# Fitting a helical minibinder to the bacterial protein HU

How does a small protein cover a greasy surface while also suiting the charges around it? That is the problem posed by this site on HU, a bacterial DNA-binding protein, where phenylalanines and aliphatic side chains lie among lysines, arginines and glutamates.

The target sequence is: MTKADIVNEISKNTGIEKAVVLETVEKFMESVKGSLAKGENVYLRGFGSFIVKKRAQKTARNISKNTTIIIPAHNIPAFKPAKTFMGEVK

The starting binder, with 68 residues and three helices, is: SPEAAATMHIIVGLVALLWRELAEGMSREDAEEMARGLRIAFRSMGPIGREHLRMFDRIVEEYRRRHQ

Modelled complex:
């Protein structure tokens, strides 16, 4: 499934021109990526949230060289579904 | 309602595309963890969620093939 496939489905379902849908999709994705890169959560009311989680520093062993590698602490995006989203589909 | 179903189709499509892009900048472990959370959300939607889950599973499978 490609970006074009999704744009076509949205356009078909809403009647909005594909070019307008495409621009909206691209701006939405850019906005979400930008917020997450800044460490800011994104809340999609009725569906869920993209949240930034911290992962602690971790040590790992390089078995072939018998050395220790440090994996630094970092942030990852995660998704947390909304309770109302779960209830609305029934 | 048909309006609610159309809205969910749009949102799920956008979220799936976003996951695909974010996953390229994450470790496989982190990308898979995020995908598990999204699958839970889609699965909890009942019959409508099954259709959306199939679309998302295809995107994840393509990712897995690229990162074998």
């Amino acid at each position: 499934m490609t970006k074009a496939d999704i744009v076509n489905e949205i356009s078909k379902n809403t009647g909005i021109e594909k070019a307008v849908v495409l621009e909206t999709v691209e701006k939405f994705m850019e906005s979400v990526k930008g917020s997450l890169a800044k460490g800011e959560n994104v809340y999609l009311r009725g569906f869920g949230s993209f949240i930034v989680k911290k992962r602690a520093q971790k040590t790992a062993r390089n078995i072939s060289k018998n050395t220790t590698i440090i994996i630094p602490a970092h942030n990852i995006p995660a998704f947390k579904p909304a309770k109302t989203f779960m209830g609305e589909v029934k | 309602s048909p309006e609610a179903a159309a809205t969910m189709h749009i949102i799920v499509g956008l979220v799936a595309l976003l996951w695909r892009e974010l996953a390229e900048g994450m470790s496989r472990e982190d990308a898979e963890e995020m995908a598990r959370g999204l699958r839970i959300a889609f699965r909890s939607m009942g019959p409508i969620g099954r259709e959306h889950l199939r679309m998302f599973d295809r995107i994840v499978e393509e990712y897995r093939r690229r990162h074998q």

All structures and outcomes here are computed, and none has been measured. Each design alters the parent sequence, meaning the best one so far, and is compared with it.

## 1. H9R

H9, in the binder's first helix, only grazes the target's E9 and N13. With arginine there, the prediction is essentially unchanged. R9 forms a salt bridge with E9, but binder F42 loses contact with target F47, and shifts like this may cancel the benefit. H9 stays.

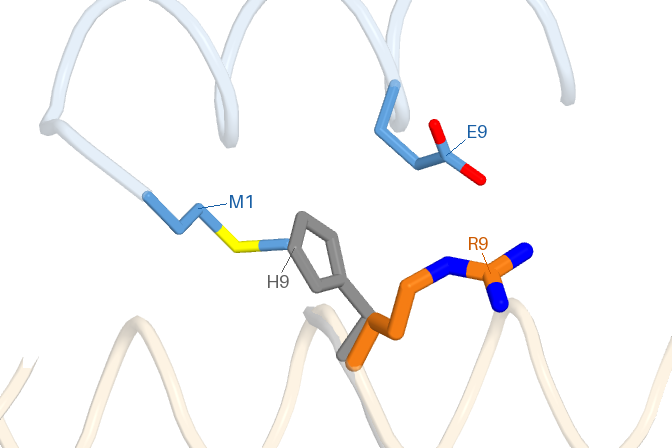
H9R near target M1 and E9, with the old binder laid onto the new pose; the old side chain is gray, the new one orange and target residues blue. Dashes in these pictures mark polar contacts in a single prediction; only those that persist from model to model count as bonds in the text.

## 2. L38Y

In the second helix, binder L38 rests against the target's F79. Tyrosine brings neither a predicted gain nor a loss, so leucine remains. The variant has no reliable pose to show how the ring is accommodated.

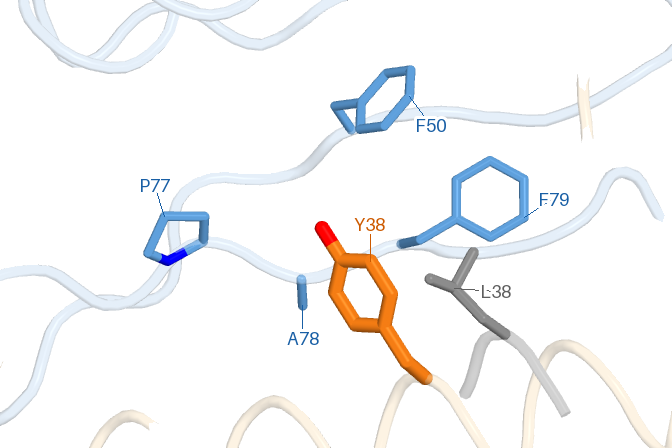
L38Y beside target F50, P77, A78 and F79.

## 3. L38G

Glycine removes the same side chain from its place against target F79. Again the design comes out level with the parent sequence, which is retained. G38 makes no lasting contact, and binder L14, V15 and M34 each lose some packing. The contacts do not explain why this costs so little.

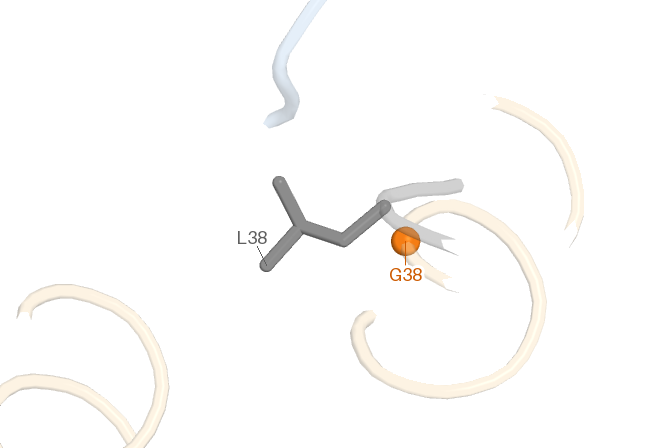
L38G, with the old binder laid onto the new pose and no target residue near enough to draw.

## 4. T7I

T7, early in the binder's first helix, has no consistent partner on HU. Changing it to the greasier isoleucine is predicted to be neutral, and threonine stays. The new pose is uncertain, but the position may simply lie too far from the target to matter.

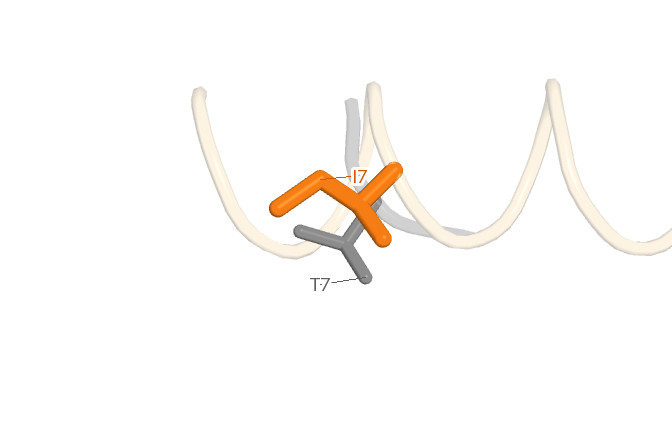
T7I, with no target residue close enough to be shown.

## 5. E21M

Binder E21, in the first helix, lies against target M29 and forms a salt bridge with K33. Methionine gives a predicted loss and is set aside. It cannot be placed with confidence, though an uncharged side chain would forfeit the salt bridge, a plausible cause.

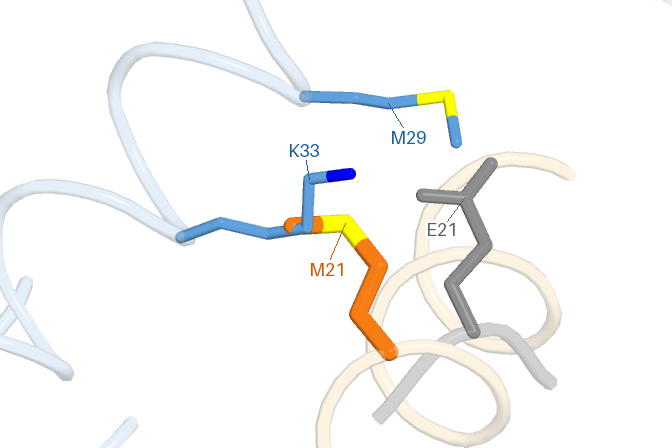
E21M near target M29 and K33, with the variant laid onto the earlier design's pose.

## 6. V12L+V15S

Two first-helix valines change together: V12 brushes target F47, while V15 sits against F47 and F50. The result is a large predicted gain, and this design becomes the parent sequence.

L12 now packs against F47, and the smaller S15 keeps F47 but leaves F50. Elsewhere, binder L18 and E21 settle against target K33 and binder D30 gains a salt bridge with R55, although the binder's I10 eases away from the target's I10. Leucine's longer reach may cover the ring better, or serine may let the helix seat more comfortably. Neither change is tested alone, so the credit belongs to the pair.

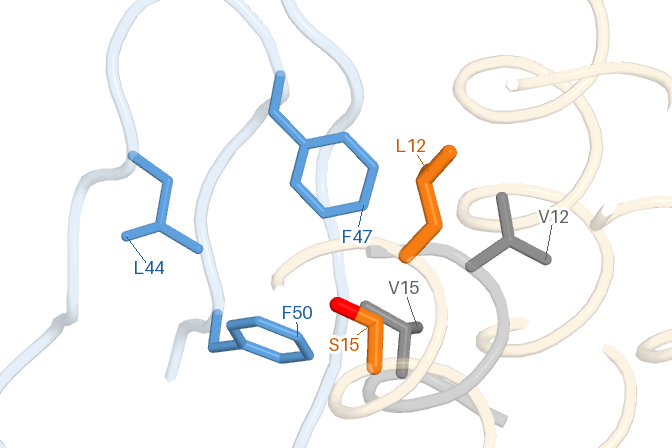
V12L+V15S with target L44, F47 and F50.

## 7. E51Y

In the third helix, binder E51 sits close to the target's E9, another negative charge. Tyrosine yields a predicted gain and is carried forward. Y51 makes a hydrogen bond to E9, so the likely benefit is that a repelling carboxylate gives way to a neutral hydrogen-bond donor.

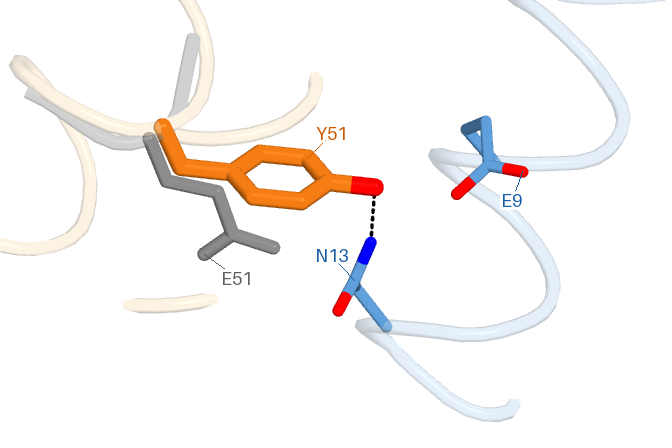
E51Y beside target E9 and N13.

## 8. L14D

Binder L14, midway along the first helix, nestles against target V25 and F28. Aspartate produces a large predicted loss and is dropped. No dependable pose emerges. A charge among these nonpolar side chains would probably have to shed its water without finding a partner in return.

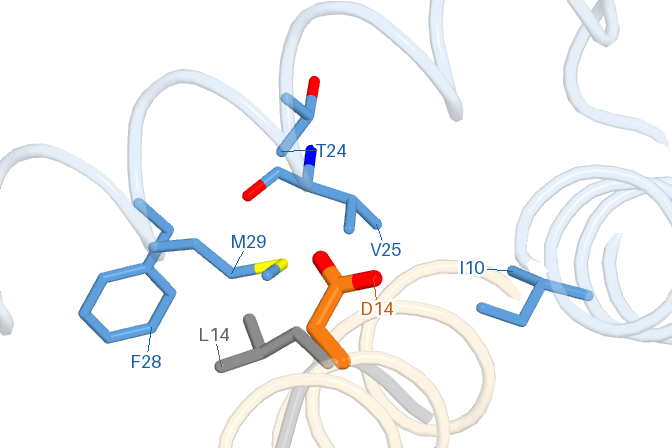
L14D among target I10, T24, V25, F28 and M29, with the variant laid onto the earlier design's pose.

## 9. I10K

One turn earlier, the binder's I10 makes only glancing contact with the target's I10, I16 and T24. A large predicted loss follows when it becomes lysine, so isoleucine stays. The variant's pose is unresolved, but these largely nonpolar surroundings probably suit a charge poorly, however light the original contacts look.

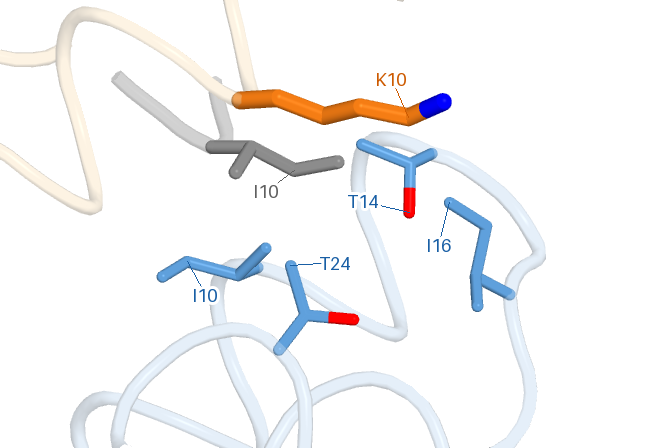
Binder change I10K near the target's I10, T14, I16 and T24.

## 10. M34L

From the second helix, binder M34 reaches F50, A78 and F79 on the target's strands. Substituting leucine causes a large predicted loss, and methionine is kept.

L34 touches P77 and A78 but neither phenylalanine, and contacts shift elsewhere, with binder A41 moving off target F85. Leucine is also hydrophobic, so shape is the likely issue: its shorter, branched side chain may not reach where flexible methionine does.

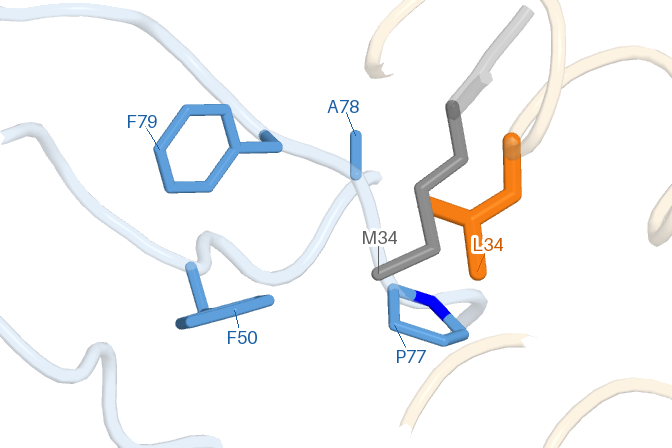
M34L with target F50, P77, A78 and F79.

## 11. L14A

Binder L14, still against target V25 and F28, now becomes alanine. This is a predicted gain, and A14 joins the parent sequence.

The lone methyl group keeps both partners. Binder I10 also gains packing with target T24, Y51 with E9, and E62 with M1. A smaller residue may let the binder settle closer. Taken with L14D, this suggests that the position needs nonpolar character more than bulk.

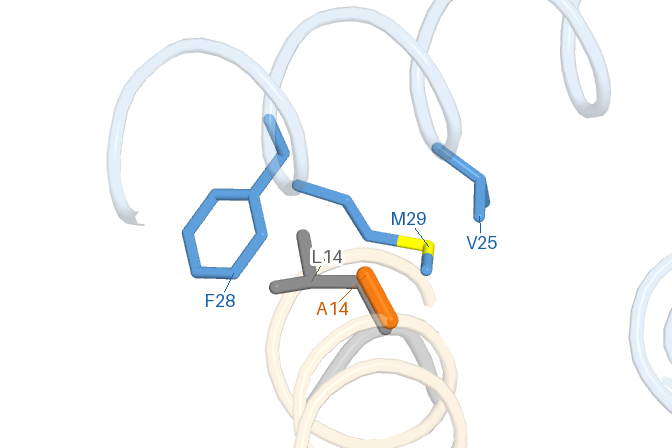
L14A beside target V25, F28 and M29.

## 12. L38W

Tryptophan replaces binder L38, which leans on target F79. The design shows a predicted loss and is not kept. W38 reaches both F50 and F79, but binder M34 loses F50, and packing around binder L18 and E21 rearranges. Since glycine and tyrosine are tolerated in an earlier parent sequence, the trouble may be that the largest ring displaces a useful neighbor.

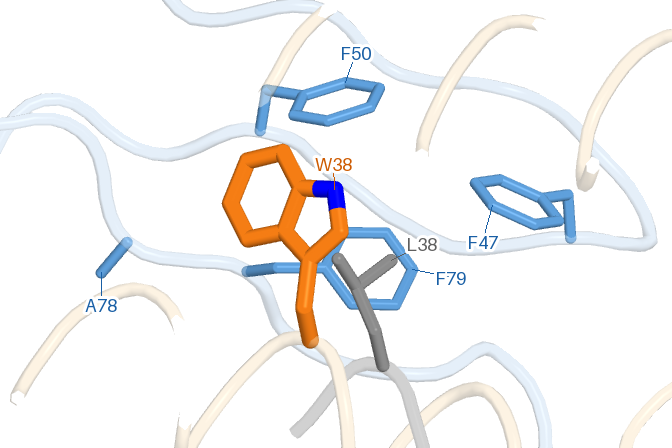
L38W among target F47, F50, A78 and F79.

## 13. E62D

Binder E62, in the third helix, lies against target M1 and hydrogen-bonds to its backbone. Shortening it to aspartate leaves the prediction about where it is, and glutamate remains. D62 gives up the packing but keeps the hydrogen bond, which suggests that the extra carbon adds little.

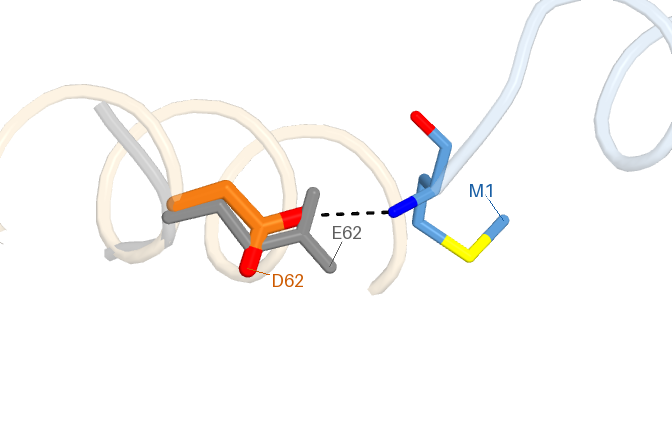
E62D next to target M1.

## 14. A41G

The methyl group of binder A41, in the second helix, meets target F47, F79 and F85. Removing it makes no appreciable predicted difference, so the parent sequence stands. G41 only skims F47, F79 and P81. Other contacts are traded, with binder I11 moving from target F47 to L44 and binder S15 reaching F50, perhaps in compensation.

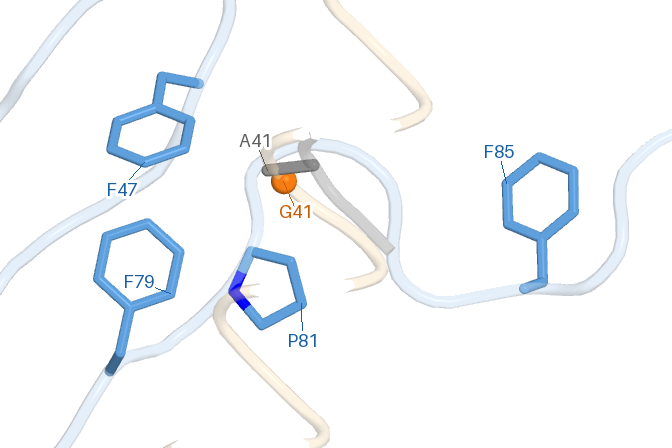
A41G with target F47, F79, P81 and F85.

## 15. G13Q

G13, in the binder's first helix, lies just within reach of the target's I6 and I10. Glutamine brings a predicted loss, and glycine is retained.

Q13 does pack against both isoleucines, but binder Y51 loses its hydrogen bond and packing with target N13, and binder A41 loses F85. The added side chain may act as a wedge, making local contacts at the expense of others.

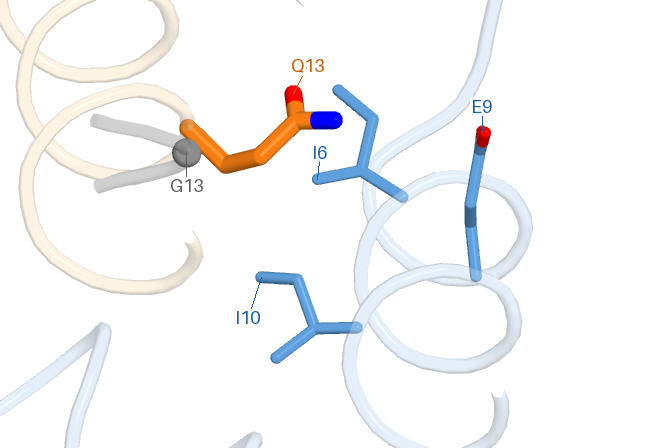
G13Q near target I6, E9 and I10.

## 16. A41S+Y51R

Binder A41 sits against target F47, F79 and F85, while binder Y51 packs and hydrogen-bonds with E9 and N13. Together, serine and arginine are predicted to be neutral, and neither is adopted.

S41 keeps the aromatic contacts and adds a hydrogen bond to the backbone of F47. R51 forms a salt bridge with E9 but leaves N13. Each change may be harmless, or their effects may cancel.

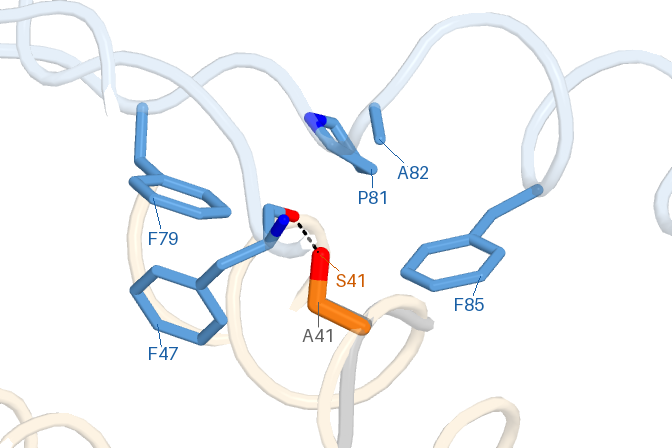
A41S among target F47, F79, P81, A82 and F85.

## 17. M26I+A41G

M26, in the loop after the binder's first helix, touches target P77, and binder A41 contacts F47, F79 and F85. With isoleucine and glycine in their places, the prediction holds steady and the parent sequence is kept. I26 reaches I76 as well as P77, while G41 makes only faint contact and binder S44 and M45 lose target F85. As A41G alone is neutral, M26I probably has little effect either.

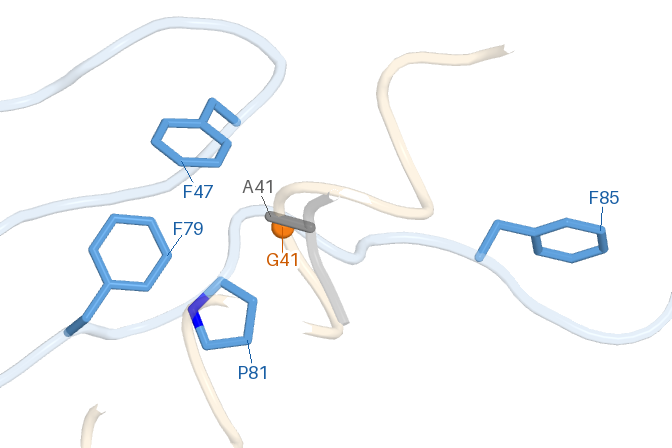
A41G in the paired design, with target F47, F79, P81 and F85.

## What HU wants from a binder

The best design overall is design 11, which carries V12L+L14A+V15S+E51Y. It is a large predicted gain over the start, and its interface is modelled with confidence.

Its sequence is: SPEAAATMHIILGASALLWRELAEGMSREDAEEMARGLRIAFRSMGPIGRYHLRMFDRIVEEYRRRHQ

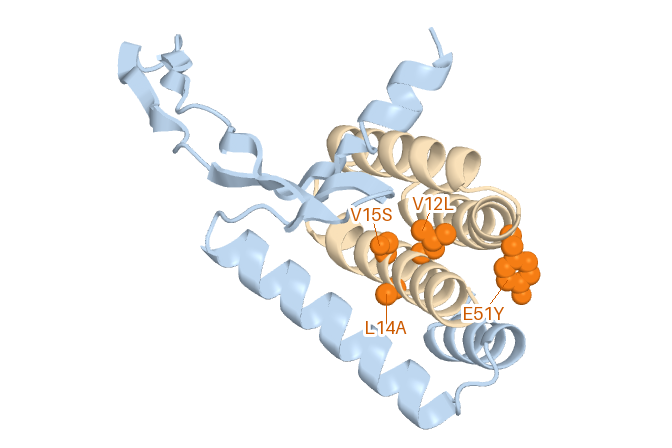
The final complex, with HU in pale blue, the binder in pale orange and side chains that differ from the start as orange spheres.

The predictions favor a mostly nonpolar first helix with carefully sized side chains. Facing the target's helices, that means isoleucine at binder position 10, glycine at 13 and alanine at 14. Beside target F47, it means leucine at 12 paired with serine at 15. Binder I11, L17 and L18 extend this face, though no design tests them.

On the second helix, the predictions favor methionine at 34, reaching target F50 and F79. Binder positions 38 and 41 are more forgiving, and each accepts glycine. Among the polar contacts, the preference is for glutamate at binder position 21 opposite target K33, and a hydrogen-bond donor such as tyrosine at 51 opposite target E9. Either acid serves at 62.

The changes to avoid in the binder are charges like K10 and D14, an acid at 51, loss of the acid at 21, leucine at 34, and bulk like Q13 or W38. Those last two both add local contacts and still bring predicted losses, so each side chain is best judged by how it lets the whole interface fit.